Interviewer: What kind of surface does this binder cover on its target, a YlbF family regulator from a Clostridiaceae bacterium?

Designer: Mostly the sides of helices, with a few loop residues. Leucines, methionines and an isoleucine make greasy patches, and arginines, lysines and glutamates surround them. A binder therefore needs nonpolar side chains for the patches and well-placed charge for the rims. Everything we discuss, structures and rankings alike, is computed; none of it is an assay result.

Interviewer: Here are the sequences we start from.
Target: MDVLIKAKELGESLAASPVVKRLRSAETALEADDRGMSLLEDQRLLQMELIKATREKNAEVDLKDIKDMLLGKQKEIDEYPLTHEYMEAKAEFDDLMKNINDIITFAVTGEACSPSKCSSCGGGCSHQ
Starting binder, 76 residues: RKSLRELEEEQRELFSQFPELARELMEKIKEEPDDGDDDKIKYYKEALEILAEIIEIFGSSKDKDYEEFAKRFYNQ

Predicted structure:
Amino acid sequence: MDVLIKAKELGESLAASPVVKRLRSAETALEADDRGMSLLEDQRLLQMELIKATREKNAEVDLKDIKDMLLGKQKEIDEYPLTHEYMEAKAEFDDLMKNINDIITFAVTGEACSPSKCSSCGGGCSHQ
Amino acid sequence: RKSLRELEEEQRELFSQFPELARELMEKIKEEPDDGDDDKIKYYKEALEILAEIIEIFGSSKDKDYEEFAKRFYNQ
């Protein structure tokens, strides 16, 4: 059984798919755009500030201000076309990859990839 | 300047810390006497509310476990 040949064919099909082409186009456009990249960096820095302020527990920092800045930044990211398109393309790709993983897991184990179903089929699954 | 891929990985790592941070805050609240430092307790409770809100908003992924996790910790 040439499973590695099939894996290569799957990878080629993925690379040619509209979902992956959309994601690559969105990535290319966003990475070349200073404003879009700054929005994502600002979000990262605000997340770091929230974690740091919470862990240091030195309540001189108003956590509500950090939250408000995070919510505002998320709204900017949602409204800016390049970051919005990237988020949508990424979500679609993540959904496709999840479905592919579910298909593979079912073929290997005979179980649907629901965590509850996997737990009920622990050592009792008798697939040949 | 960082690539988009590096930013995505860093954000994922940061976001994964929020549930652990919420657990740390809940333990701190349990350790503080109710009549102790009111400002400290208020700070911890406010931080928990903020984290639960951020997890719910930012974790609009399909992982319902994060949403239920935040609700359980928030209501304890």

Interviewer: How does the starting binder sit on that surface?

Designer: It uses two helices. Along helix 1, L4 and E8 lie near the target's L30, M37 and Y86; E10 and Q11 meet the target's R44 and Q43; L14, F18 and L21 run along the target's I51. On helix 2, Y43, I50, E53 and I54 reach the target's L63, K67 and L70. This is the first parent.

Interviewer: The first variant has two swaps: L to Q at position 4 and K to R at position 62. What do the old residues do?

Designer: L4, at the start of helix 1, rests against the target's E27, L30, M37 and Y86, and its backbone hydrogen-bonds to E31. K62, in a loop, has no steady contact. Predicted binding is reduced, so the parent stays. Q4 touches the same four residues and hydrogen-bonds to Y86, but the backbone bond to E31 is gone, and binder E8 no longer packs against Y86. R62 reaches the target's M87. A polar amide probably suits this largely nonpolar spot less well, though the pair isn't separated.

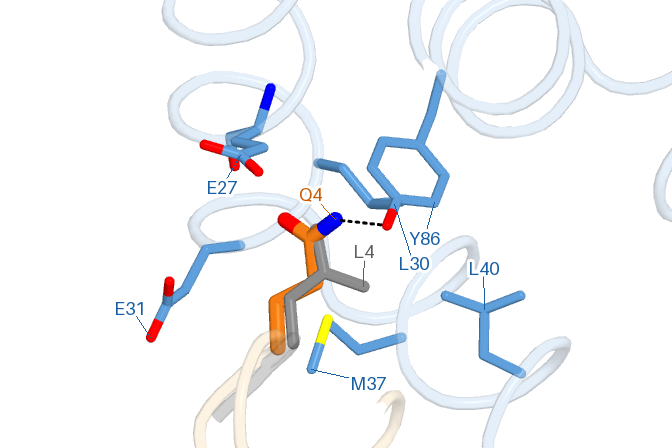
L to Q at position 4, old side chain in gray and new in orange, with the target's E27, L30, E31, M37, L40 and Y86 in blue. The close-ups each come from a single predicted structure, whose polar contacts are dashed; some don't hold up in repeat predictions, and the text doesn't count them.

Interviewer: Next, position 4 alone: L to D, which puts a negative charge beside the target's E27 and E31.

Designer: The L it replaces has the contacts I just described. The swap is predicted to be neutral, and the parent is kept. D4 does sit near those two like charges, and the backbone bond to E31 is lost. Elsewhere, binder R12 forms a salt bridge with the target's D94, which may offset the cost.

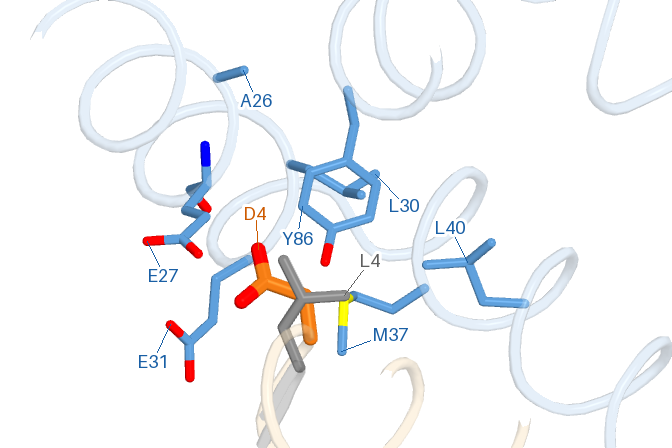
L to D at position 4, with the target's A26, E27, L30, E31, M37, L40 and Y86.

Interviewer: Now helix 2: E to D at position 53.

Designer: E53 makes a salt bridge with the target's K67. Predicted binding is unchanged by the swap, and the parent stands. D53 is shorter but keeps the salt bridge and also lies against K67. The likely reason is simple: the negative charge is still there.

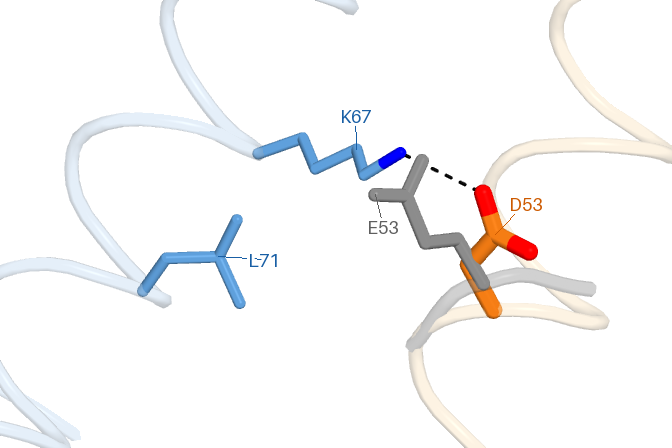
E to D at position 53, with the target's K67 and L71.

Interviewer: Then I to A at position 57, also on helix 2.

Designer: I57 only grazes the target's L71. The smaller residue is expected to enhance affinity, so A57 is carried forward into a new parent. Its contact is just as slight as before, so the contacts don't explain the gain.

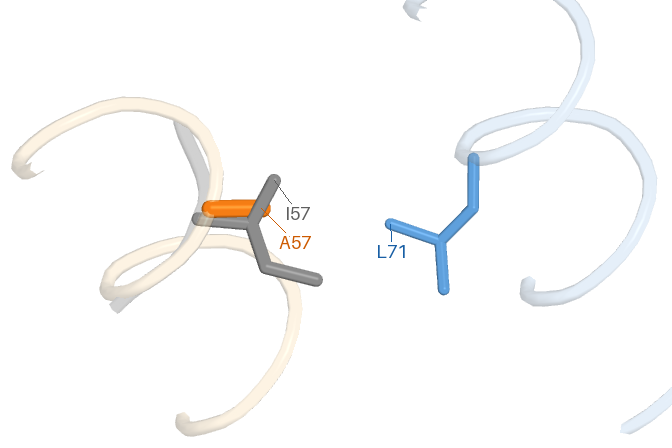
I to A at position 57, with the target's L71.

Interviewer: On that parent, two swaps together: L to F at position 21 and E to D at position 53.

Designer: L21, on helix 1, packs against the target's I51, T54 and R55; E53 pairs with K67. This variant is strongly disfavored by the calculation, and the parent remains. D53 keeps its salt bridge. F21 still meets I51 and R55 but loses T54, while binder L14 loses R44 and Q17 loses both I51 and R55. E to D was neutral alone on the earlier parent, so suspicion falls on F21, whose bulk may disturb its neighbors.

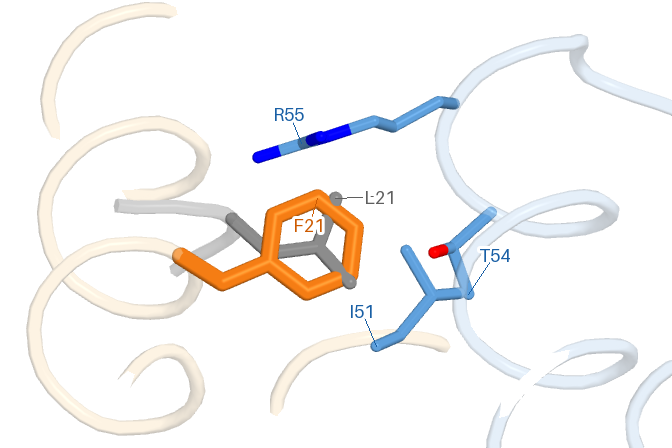
L to F at position 21, with the target's I51, T54 and R55.

Interviewer: What about F to V at position 58, near the end of helix 2?

Designer: F58 lies against the target's Q74. Trimming it is predicted to destabilize the complex, and F58 stays in the parent. V58 makes only glancing contact with the target's Q43 and Q74. As this is a single swap, the loss belongs to it, probably because the smaller side chain covers less surface.

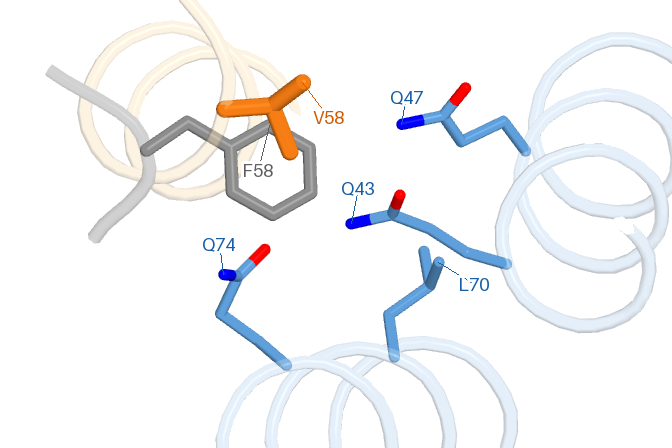
F to V at position 58, with the target's Q43, Q47, L70 and Q74.

Interviewer: Position 21 again, now L to I, together with E to A at position 46.

Designer: L21 has its three contacts, I51, T54 and R55. E46, on helix 2, sits near the target's D62, a like charge. Predicted binding is essentially unchanged, so neither swap is kept. I21 holds I51 and R55 but drops T54; A46 brushes L63, and binder I50 loses its contact with the target's L50. Removing the like charge may balance the lost packing, but the pair can't tell us.

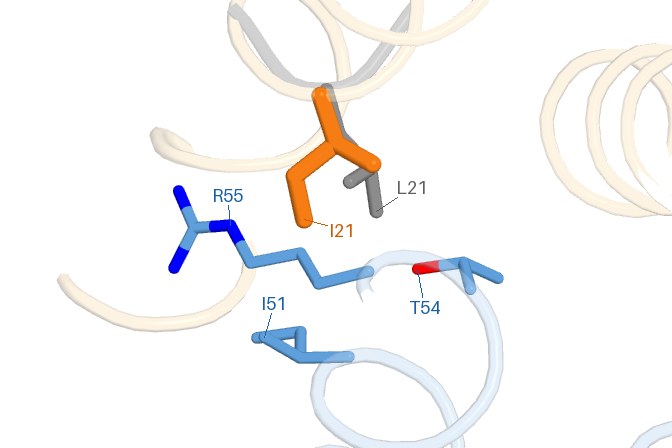
L to I at position 21, with the target's I51, T54 and R55.

Interviewer: Back up helix 1: L to R at position 7 and E to I at position 8.

Designer: L7 packs against the target's E41. E8 hydrogen-bonds to Y86 and lies against it. The calculation sees no real difference, and the parent is unchanged. R7 forms a salt bridge with E41 and touches M37, while I8 keeps the packing on Y86 without the hydrogen bond. New charge pairing at 7 may make up for what 8 loses.

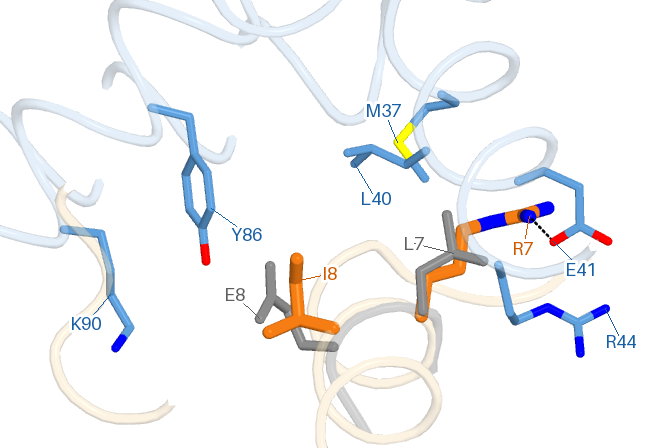
L to R at position 7 and E to I at position 8, with the target's M37, L40, E41, R44, Y86 and K90.

Interviewer: Next, E to I at position 24 and Y to W at position 44.

Designer: E24, on helix 1, makes a salt bridge with the target's R55. Y44, on helix 2, has no steady contact. This pair is predicted to be neutral and isn't adopted. I24 touches nothing steadily, and W44 just grazes K57. Binder F18 gains packing on Q47 and E46 on L63, which may compensate for the lost salt bridge.

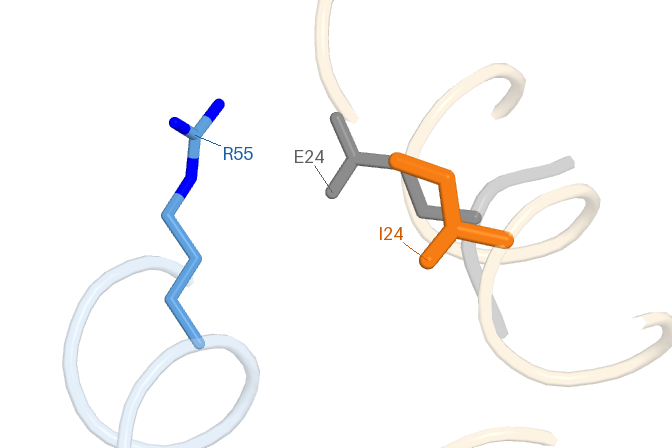
E to I at position 24, with the target's R55.

Interviewer: Now two helix 2 swaps: A to I at position 47 and I to M at position 50.

Designer: A47 lightly touches the target's T54 and L63. I50 is packed among L50, L63 and K67. The variant is expected to reduce affinity, so both old residues stay. M50 keeps all three contacts and I47 settles on L63, yet binder Y43 loses its hydrogen bond to the backbone of A53 and its packing on K57. The extra bulk at 47 may be what disturbs Y43, but the swaps aren't separated.

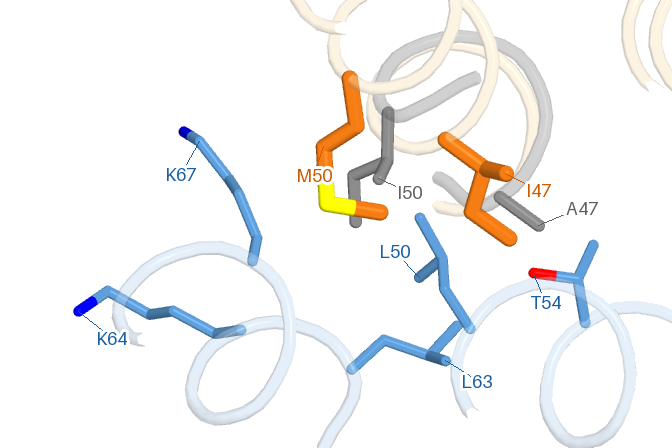
A to I at position 47 and I to M at position 50, with the target's L50, T54, L63, K64 and K67.

Interviewer: Position 8 returns: E to M, with Y to E at position 44.

Designer: E8 still bonds to and packs on Y86, and Y44 still lacks a steady partner. Predicted binding is about the same, and the parent holds. M8 reaches the target's L40, Y86 and M87, and E44 forms a salt bridge with K57. Against that, binder Q11 loses its packing on R44. Gains and losses may roughly cancel.

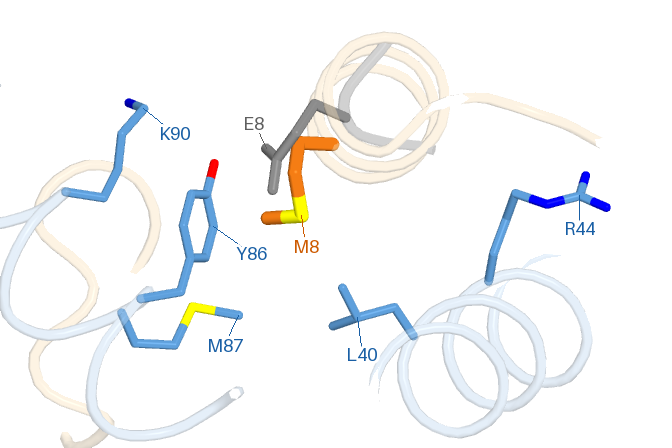
E to M at position 8, with the target's L40, R44, Y86, M87 and K90.

Interviewer: Then E to M at position 8 again, this time beside L to V at position 4.

Designer: The old L4 covers E27, L30, M37 and Y86, with its backbone bonded to E31; E8 is on Y86. Together the swaps are predicted to be beneficial, and V4 and M8 both enter the new parent. V4 keeps the backbone bond and packs on L30, E31, M37 and Y86, while M8 again meets L40, Y86 and M87. Binder R5 also gains a salt bridge with the target's E27. Two nonpolar side chains on a mostly nonpolar patch is a plausible reason, but neither gets sole credit.

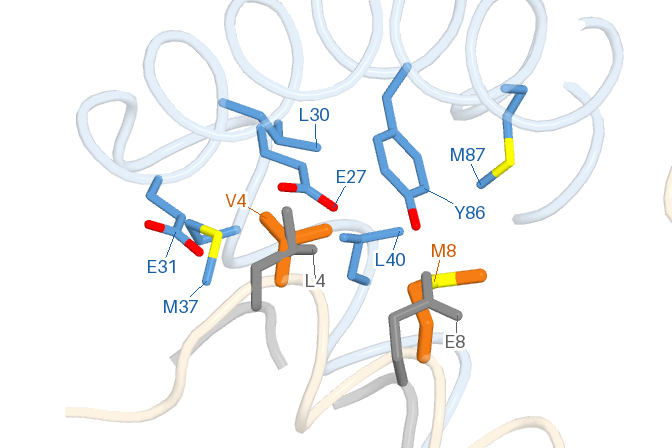
L to V at position 4 and E to M at position 8, with the target's E27, L30, E31, M37, L40, Y86 and M87.

Interviewer: Next, L to N at position 14 and K to E at position 64. That puts a polar residue mid-interface.

Designer: L14, on helix 1, packs against the target's R44, Q47, M48 and I51. K64, on helix 3, pairs with D95 and lies against K98. Predicted binding is improved, and both swaps are carried forward. N14 hydrogen-bonds to Q47 and still touches I51, whereas E64 has no steady contact. Binder Q11 now bonds to the backbone of the target's L40 and packs on R44 and Q47. A polar partner for Q47 may help, though the share of each swap is unknown.

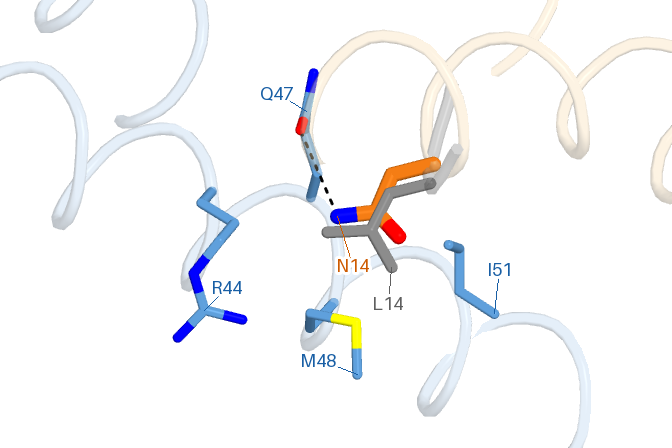
L to N at position 14, with the target's R44, Q47, M48 and I51.

Interviewer: On this parent, I to V at position 50 and I to L at position 55.

Designer: I50 packs on the target's L63, K64 and K67, and I55 has no steady contact. The calculation rates the variant level with its parent, which stays. V50 touches L50, L63 and K67, L55 still has no partner, and binder L25 loses T54. V is smaller than I but equally nonpolar, which may be why so little changes.

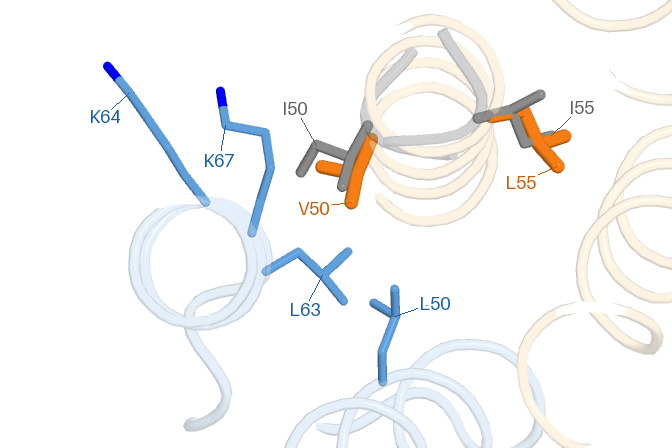
I to V at position 50 and I to L at position 55, with the target's L50, L63, K64 and K67.

Interviewer: And I to V at position 50 by itself?

Designer: The starting contacts are the same. Alone, too, the swap is predicted to be neutral, and I50 remains. V50 again trades K64 for L50, while binder E46 picks up packing on K64. Here the result belongs to position 50 alone: either nonpolar side chain seems to serve.

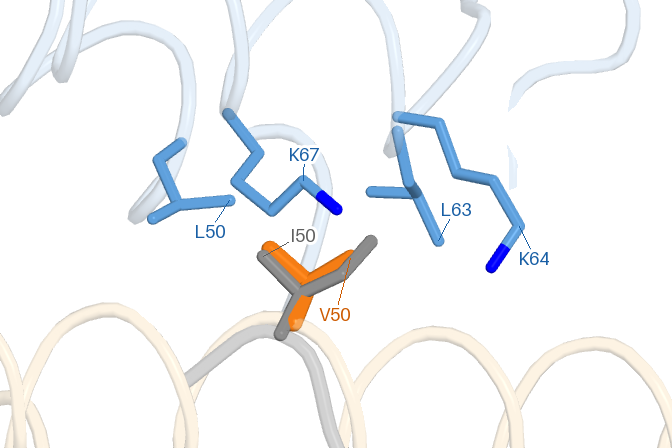
I to V at position 50 alone, with the target's L50, L63, K64 and K67.

Interviewer: Now a large aromatic on helix 1: Q to W at position 11, with Y to A at position 44.

Designer: Q11 bonds to the backbone of L40 and packs on the target's Q43, R44 and Q47. Y44 has no steady contact. The pair is predicted to be strongly deleterious, and the parent stays. The model can't place this variant reliably on the target, so there are no new contacts to read. W is much larger than Q and can't replace all its polar contacts, which makes it the likelier culprit, but that is unproven.

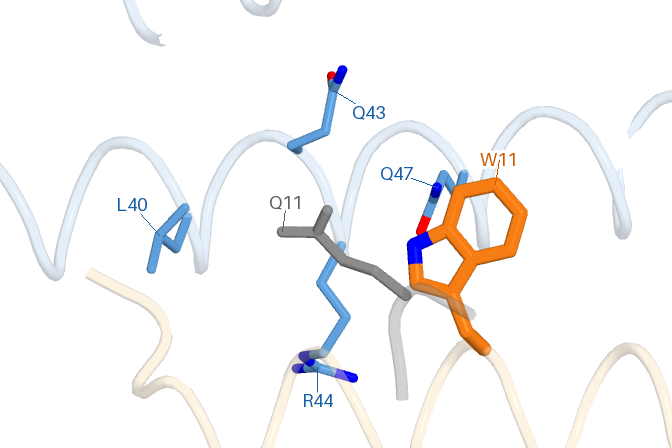
Q to W at position 11, the variant laid onto the earlier design's pose, with the target's L40, Q43, R44 and Q47.

Interviewer: What about L to I at position 7 and Q to F at position 17?

Designer: L7 packs on the target's M37, L40 and E41; Q17 lies against I51. Predicted binding hardly moves, and neither swap is taken up. I7 keeps only L40, and F17 stays on I51. Both positions remain in nonpolar contact, which may be enough to hold the prediction steady.

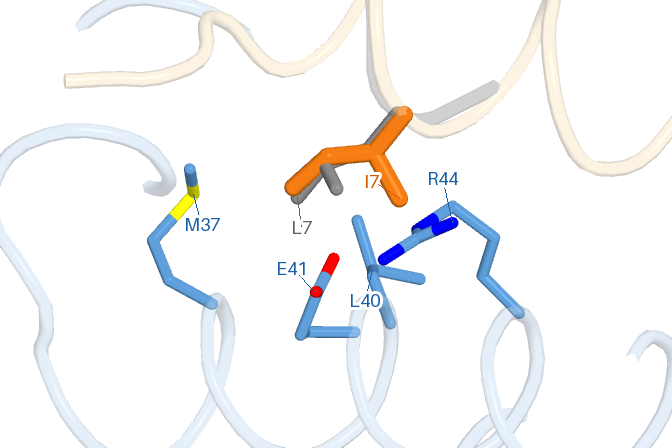
L to I at position 7, with the target's M37, L40, E41 and R44.

Interviewer: And K to Q at position 2 with I to Y at position 50?

Designer: K2, in the opening loop, sits near the target's R44, a like charge. I50 has its contacts with L63, K64 and K67. The variant is disfavored by the calculation, so the parent is retained. Q2 hydrogen-bonds to R44, and Y50 touches the same three residues as I50. Yet binder Q11 loses its bond to L40 and its packing on R44 and Q47. That loss fits the result, but which swap causes it is unclear.

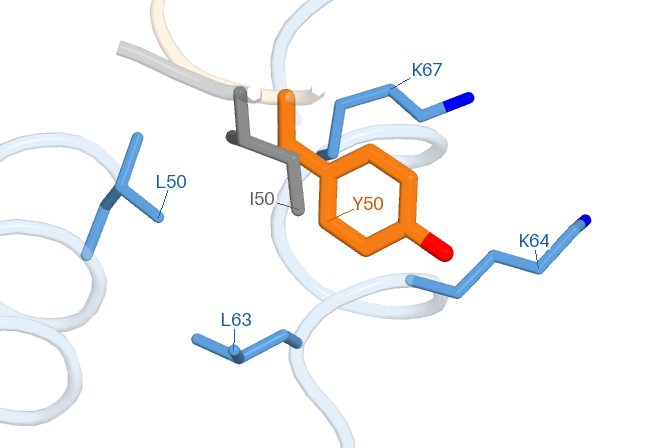
I to Y at position 50, with the target's L50, L63, K64 and K67.

Interviewer: That was the last variant. Which design stands at the end?

Designer: The parent with V4, M8, N14, A57 and E64. It is predicted to bind far better than the starting design.
Final binder: RKSVRELMEEQRENFSQFPELARELMEKIKEEPDDGDDDKIKYYKEALEILAEIIEAFGSSKDEDYEEFAKRFYNQ

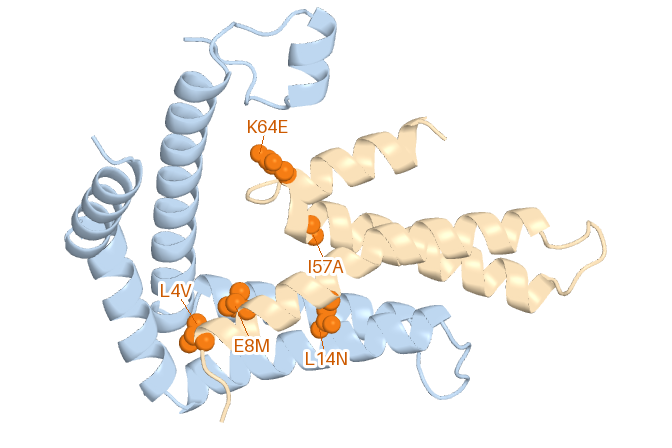
The whole final complex, target in pale blue and binder in pale orange, with the side chains that differ from the start as orange spheres.

Interviewer: So what does this target want from a binder?

Designer: At the top of helix 1, the predictions favor nonpolar side chains at 4 and 8, against the target's L30, M37, L40 and Y86. V4 and M8 did well together, though D at 4 was neutral and Q came out worse in a pair. Position 7 tolerates change.

In the middle, they favor polar side chains: Q11 beside L40, R44 and Q47, and N14 on Q47, with the caveat that N14 arrived with E64. Avoid W at 11.

Further along, keep L at 21, where I is tolerated and F looks risky. On helix 2, position 50 wants a nonpolar I or V; the pairs containing M or Y fared worse. Position 53 wants a negative charge for K67, and D serves as well as E. Position 58 wants the full size of F, while 57 prefers a small A, for reasons the contacts don't show.

Y43, F18 and I54 also carry contacts, but no variant tests them. The broader caution is to watch the neighbors: several of the weaker variants kept most contacts at the swapped position and lost them next door.